Target, a DUF4364 family protein from Eubacteriales: MAEPFTIYKLTILNMLDKVDFPLTNTQISDFFLEQEYTDYFRVQQVLNDLADSGLIRTESTHSNTQYYITAAGRETLGFFRDKLTDAIEHDTIAYFEKNKMALRTVNSIIADYYKTPNQDYAVRCQFRVHDTNLIDLTLTVKNKEQAEAICNNWKKQNEDVYAYLMDILMQ

Starting nanobody, numbered sequentially along the chain: DVQLQESGGGLVQAGGSLRLSCAASGSLSSFDANGWWRQAPGKEREFVARINKDGIIKLADSVKGRFTISIDSAENTLALQMNRLKPEDTAVYYCFALNFNAYWGQGTQVTVSS

Modelled complex:
């Protein structure tokens, strides 16, 4: 069974994805040791496998190795994200907070539509920052073409819409 | 140790079609996901298409409606059918397989002329 080894890979990818800066070997290893997930040598094995697979990349300085997630690493993390428990996620966030490591701002731009019982279409547009909806709009339209247009335009216009709403509605 | 070998690349006129194939030394059905990535000159490698063990397919937005991914179990090959090709599709295309280890092919060049 390779399930624990898989979880360790995903945990490292998750750590690297939560920040806008590289992590050092010590920062990654100390998390696993502090949480008693595994030992130092297993962490090094996991890091090597991730690097060999092109899911992370490394940059060495004179005294340190820094680790970065790659685009392939982000896709892999997204594909297997349901295998990460809420406990691991919580532990990761707590570790970064304890060590004064700033989490990167995560923006989620979501637009989708569904047909209503009244044969109209409801289009839901969300702009989320860290699980918080800064905007959550639902618009009713008459046909699928309008719903698709709104979804496509939301992907392009979300920041401008937010800025406009804040400008006219704040205070 | 898994080896992946791409084939089917080449030069094609805009609007044309190509079919890429990827052969694996082990059973493709044993992976959690199989897919294609591409890298244009001066750019980072980008996702193109994936089919998971459950048959669920994901395509990059830039290729939706034009590309189709499939697995031929009898031939043990992963395929990418590329239709209505654009100059922007010019890249080296890499076969990708994932089972907690990630495996990459050597790449095959696709060039789309205007």
């Amino acid at each position: 069974m390779a399930e624990p080894f898989t979880i360790y890979k995903l945990t490292i990818l998750n750590m690297l994805d939560k920040v806008d800066f590289p992590l050092t070997n010590t920062q990654i290893s100390d998390f696993f040791l502090e949480q008693e997930y595994t030992d130092y040598f297993r962490v090094q094995q996991v890091l090597n496998d991730l690097a060999d697979s092109g899911l992370i990349r490394t940059e060495s300085t004179h005294s340190n190795t820094q680790y970065y997630i790659t685009a392939a690493g982000r896709e892999t993390l997204g594909f297997f994200r349901d295998k990460l428990t809420d406990a691991i996620e919580h532990d990761t966030i707590a570790y970064f907070e304890k060590n004064k490591m700033a989490l990167r701002t995560v923006n989620s731009i979501i637009a989708d539509y569904y047909k209503t019982p009244n044969q109209d279409y409801a289009v839901r547009c969300q702009f989320r920052v860290h699980d918080t909806n800064l905007i959550d709009l639902t618009l009713t339209v008459k046909n699928k073409e309008q719903a698709e247009a709104i979804c496509n335009n939301w992907k392009k216009q979300n920041e401008d819409v937010y800025a406009y709403l804040m400008d006219i509605l704040m205070q | 140790d898994v080896q992946l070998q791409e084939s089917g690349g080449g030069l094609v006129q805009a609007g044309g079609s190509l079919r890429l194939s990827c052969a694996a030394s082990g059973s493709l059905s044993s992976f959690d996901a199989n897919g294609w990535w591409r890298q244009a000159p001066g750019k980072e490698r980008e996702f193109v298409a994936r089919i998971n063990k459950d048959g669920i397919i994901k395509l990059a937005d830039s290729v939706k409606g034009r590309f189709t991914i499939s697995i031929d179990s009898a031939e043990n090959t992963l395929a990418l059918q590329m239709n209505r090709l654009k100059p922007e599709d010019t890249a080296v295309y890499y076969c990708f397989a994932l089972n907690f280890n990630a495996y990459w092919g050597q790449g095959t060049q696709v060039t789309v002329s205007s």

The site on the target was mostly helical, comprising T6, K9, L10, S53, A71, A72, E75, T76, F79 and F80, along with the loop residue L55. All structures and effects described here came from computation, and none was measured experimentally.

Variant 1 carried L98N in CDR3. The starting nanobody could not be placed reliably on the target, so L98 had no assignable contacts. Predicted affinity was about the same. The binding mode remained undefined with the polar amide, and the starting design stayed the current lead.

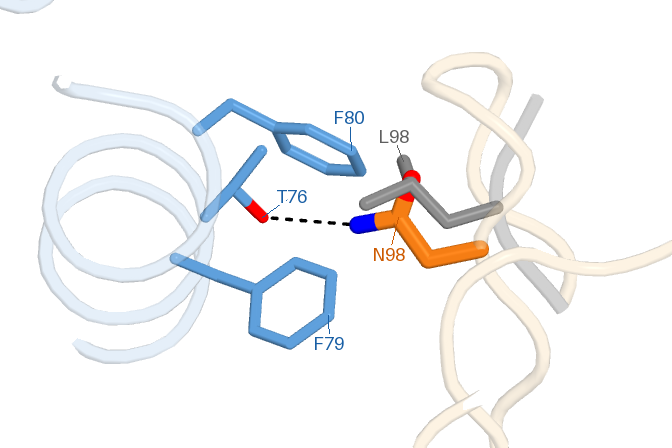
L98N near target T76, F79 and F80, with the old side chain in gray, the new one in orange and target residues in blue. In every panel, a dashed line is a polar contact in that particular model; the text follows the consensus of the predictions, so the two can differ.

Variant 2 replaced the same leucine with an acid, L98D. The predicted effect was negative. This complex was also uncertain, so any cost of burying a charge was conjecture.

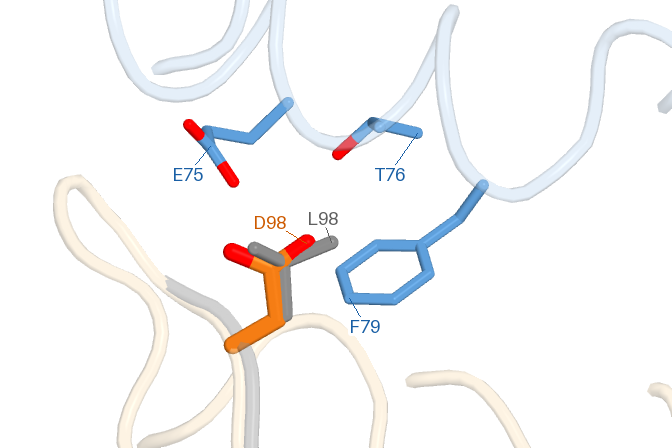
L98D near target E75, T76 and F79, with the old binder overlaid on the new pose.

Variant 3 combined L98N with F100L, another CDR3 position without known contacts. Predicted binding was much stronger, and this became the current lead. A well-defined complex emerged, in which N98 hydrogen-bonded to target T76. L100 nestled against target T6, L10, T76 and F80 and made a backbone hydrogen bond to K9. Since L98N alone had changed little, F100L made the difference in this background, probably because leucine fitted the largely nonpolar patch better than a rigid ring. Whether the gain also required N98 was not tested.

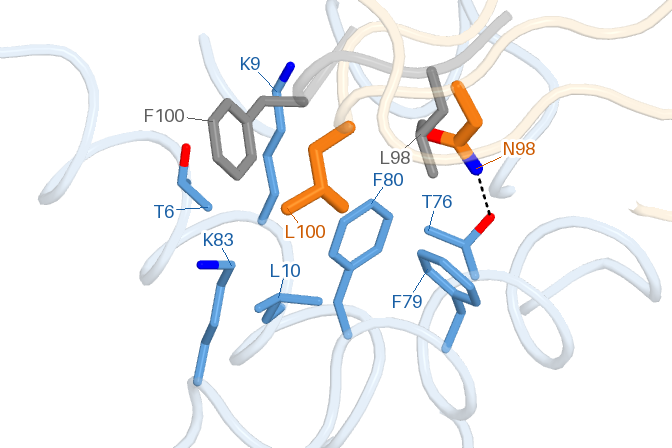
L98N and F100L with target T6, K9, L10, T76, F79 and F80.

Variant 4 introduced N99H and N101G into CDR3. N99 had only grazed target F80, while N101 hydrogen-bonded to target K9. Predicted affinity was far lower, and the model no longer settled on a pose. Glycine may have removed that bond and loosened the loop, but the histidine could also have contributed.

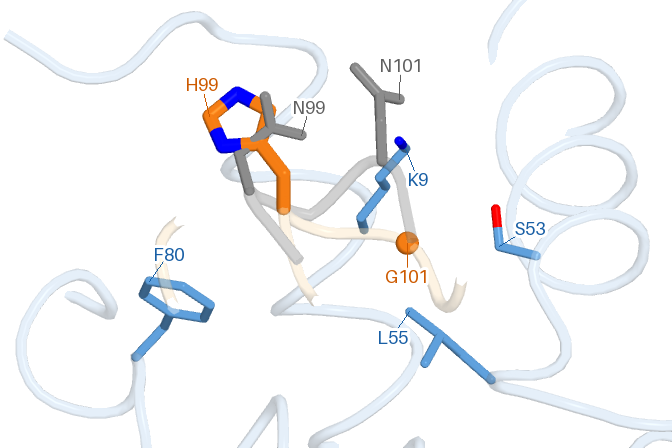
N99H and N101G with target K9, S53, L55 and F80.

Variant 5 made R50I and N52S in CDR2. Both original residues lay against target F79, and R50 also packed on target E75 and formed a salt bridge with it. The pair had a large negative predicted effect. I50 and S52 still reached F79, and binder A102 gained packing and a backbone hydrogen bond with target S53, but position 50 lost E75. The missing charge pair was a likely cause, although the substitutions were not separated.

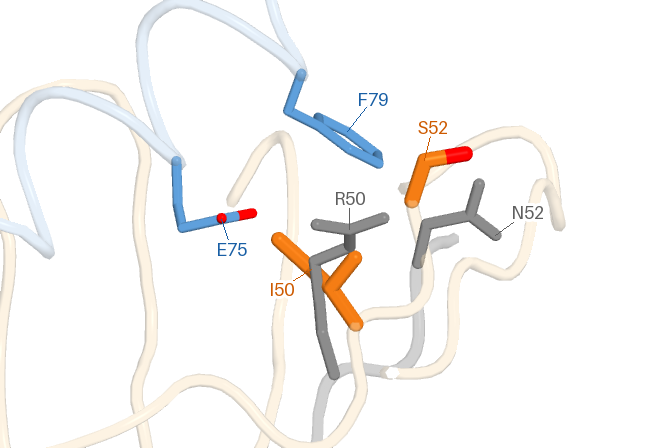
R50I and N52S with target E75 and F79.

Variant 6 tested L100T, at the leucine contacting target T6, K9, L10, T76 and F80. Predicted binding was much weaker. No dependable pose remained, presumably because the shorter, more polar threonine could not cover the patch that leucine had filled.

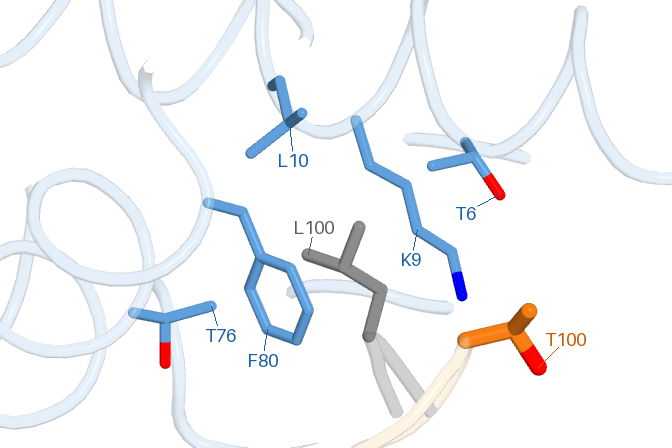
L100T overlaid on the earlier design's pose, with target T6, K9, L10, T76 and F80.

Variant 7 carried A33Y in CDR1, where alanine rested against target F79. Predicted affinity was higher, and the substitution joined L98N and F100L in the current lead. Y33 had the same single partner, so no new contact explained the gain. Its aromatic ring may simply have covered more of F79 than a methyl group could.

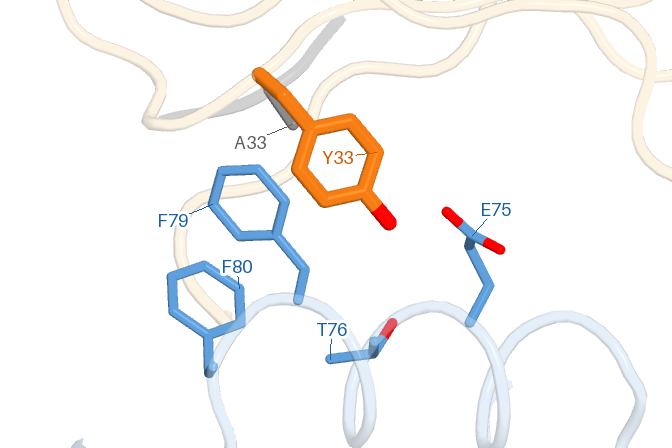
A33Y with target E75, T76, F79 and F80.

Variant 8 paired Y33F with L100F, changing the tyrosine on target F79 and the leucine among target T6, L10, T76 and F80. The predicted effect was strongly negative. F33 touched both F79 and F80. F100 kept T6, L10 and F80 but lost T76 and the backbone bond to target K9. A ring at position 100 seemed to seat the loop poorly, consistent with variant 3, though removing the tyrosine hydroxyl may also have mattered.

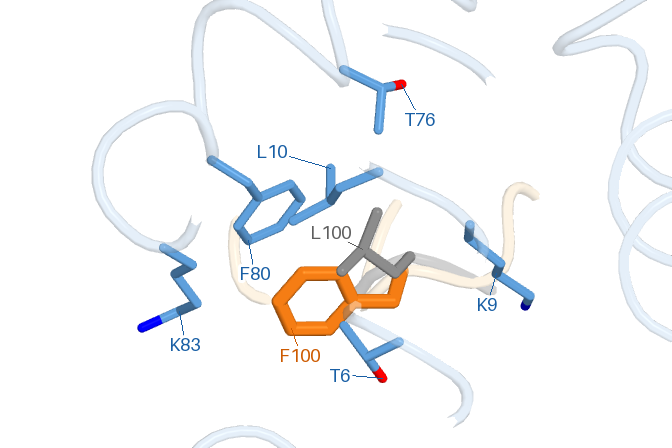
The L100F substitution with target T6, K9, L10, T76 and F80.

In variant 9, N98Y replaced the asparagine that hydrogen-bonded to target T76. Predicted affinity was much lower, and the nanobody's placement became uncertain. Tyrosine was probably too bulky to reproduce the compact amide's interaction.

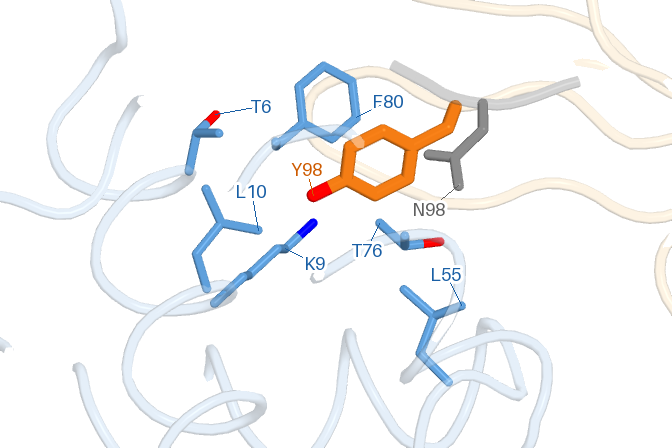
N98Y with target T6, K9, L10, L55, T76 and F80.

Variant 10 brought together Y33V and N52R, at two residues bordering target F79. Binding was predicted to be far weaker. Both replacements still touched F79, but binder R50 lost its contact there, and binder K58 lost a salt bridge to target E75. The long arginine may have disturbed its CDR2 neighbors, or valine may have covered less of F79.

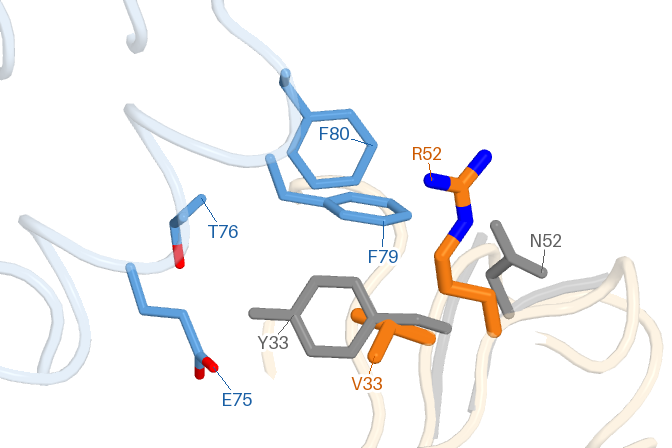
Y33V and N52R with target E75, T76, F79 and F80.

Variant 11 tested A102S in CDR3, where the alanine methyl met target L55. Despite the small chemical change, the predicted effect was large and negative. No clear binding mode was left to inspect, but a hydroxyl may have been poorly tolerated beside the nonpolar leucine.

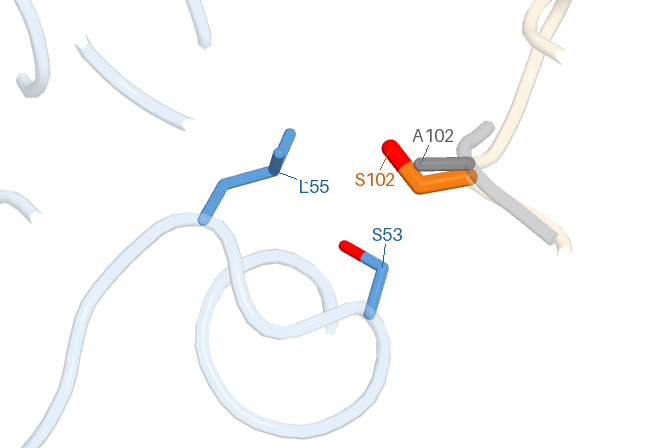
A102S overlaid on the earlier design's pose, with target S53 and L55.

Variant 12 made K58R in CDR2, at the lysine salt-bridged to target E75. Predicted affinity was essentially unchanged, and the current lead kept its lysine. R58 only brushed E75, suggesting that this salt bridge contributed little, perhaps because binder R50 already paired with the same carboxylate.

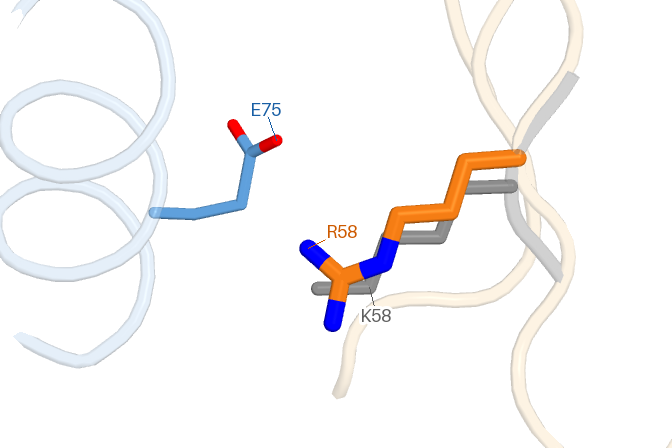
K58R with target E75.

Variant 13 combined Y33A with A102M, at residues touching target F79 and L55, respectively. Predicted binding was weaker. A33 still met F79, while M102 kept L55 and added target S53. Undoing the favorable tyrosine substitution could have accounted for the decline, leaving methionine's own effect unresolved.

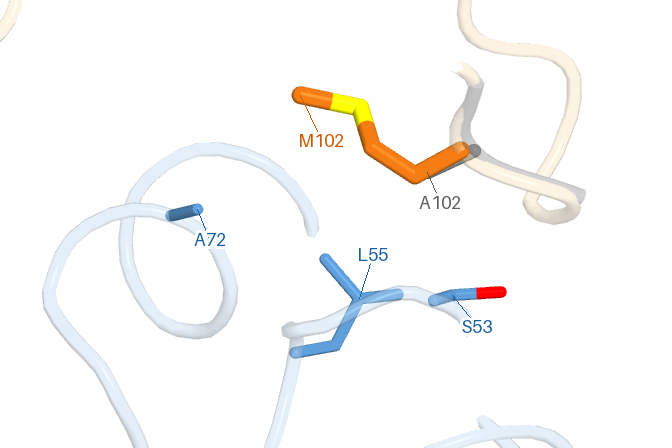
The A102M substitution with target S53, L55 and A72.

Variant 14 carried Y33N and L100T, replacing the ring on target F79 and the leucine on the patch around target L10 and F80. Predicted affinity was far lower, and the pose was poorly defined. L100T alone had done the same in variant 6, so little could be inferred about N33.

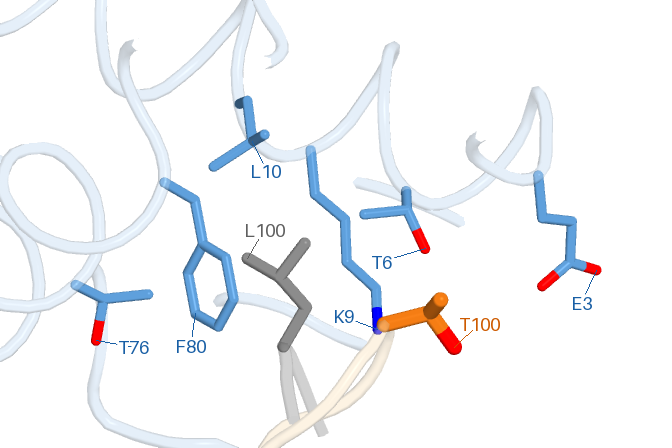
The L100T substitution with target E3, T6, K9, L10, T76 and F80.

Variant 15 introduced Y33W and N101Y, where Y33 contacted target F79 and N101 hydrogen-bonded to target K9. The predicted effect was sharply negative, with no trustworthy placement on the target. Either larger side chain might have crowded the interface. As in variant 4, the loss of N101 was a plausible but unisolated cause.

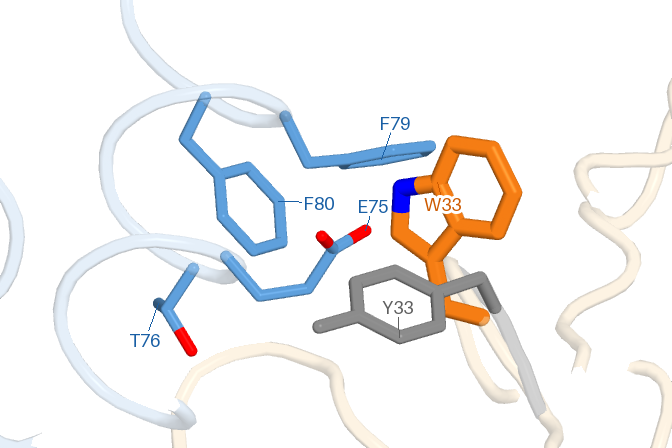
The Y33W substitution overlaid on the earlier design's pose, with target E75, T76, F79 and F80.

Variant 16 tested R50Y, at the arginine that bridged to target E75 and lay against target F79. The model predicted much weaker binding. Y50 kept the F79 contact but could not form the salt bridge, and the binder's framework residue F47 also lost contact with E75. Together with variant 5, this suggested that packing alone could not replace the positive charge at position 50.

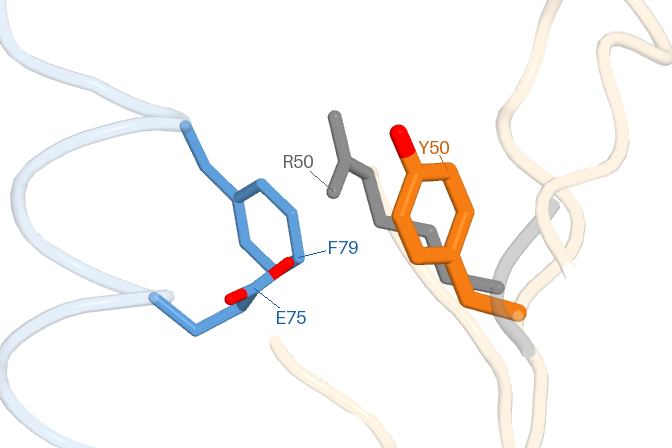
R50Y with target E75 and F79.

The best design overall was variant 7, carrying A33Y, L98N and F100L. It had a confidently modeled interface and much higher predicted affinity than the starting nanobody.

Final sequence: DVQLQESGGGLVQAGGSLRLSCAASGSLSSFDYNGWWRQAPGKEREFVARINKDGIIKLADSVKGRFTISIDSAENTLALQMNRLKPEDTAVYYCFANNLNAYWGQGTQVTVSS

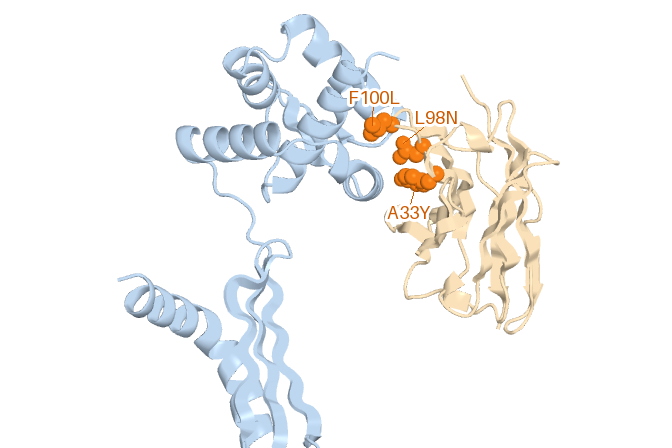
The final complex, with the target in pale blue, the binder in pale orange and side chains that differ from the start as orange spheres.

The predictions favored a binder with leucine at position 100, packed against target T6, L10, T76 and F80, with its backbone bonded to K9. Around it they favored compact side chains: N98 hydrogen-bonding to target T76, A102 against target L55 and, less certainly, N101 bonding to target K9. Target F79 was better served by tyrosine than alanine at position 33, with binder D32 and N52 alongside. Target E75 called for the positive charge of R50, whereas position 58 accepted lysine or arginine. The framework completed the modeled interface through untested contacts, with W37 on target A71, A72 and E75, F47 on E75, and W104 on A72 and the backbone of S53.

The predictions argued against threonine or phenylalanine at 100, tyrosine or aspartate at 98, serine at 102 and the uncharged replacements tried at 50. They also disfavored the changes at 52, 99 and 101, though these were seen only in combinations.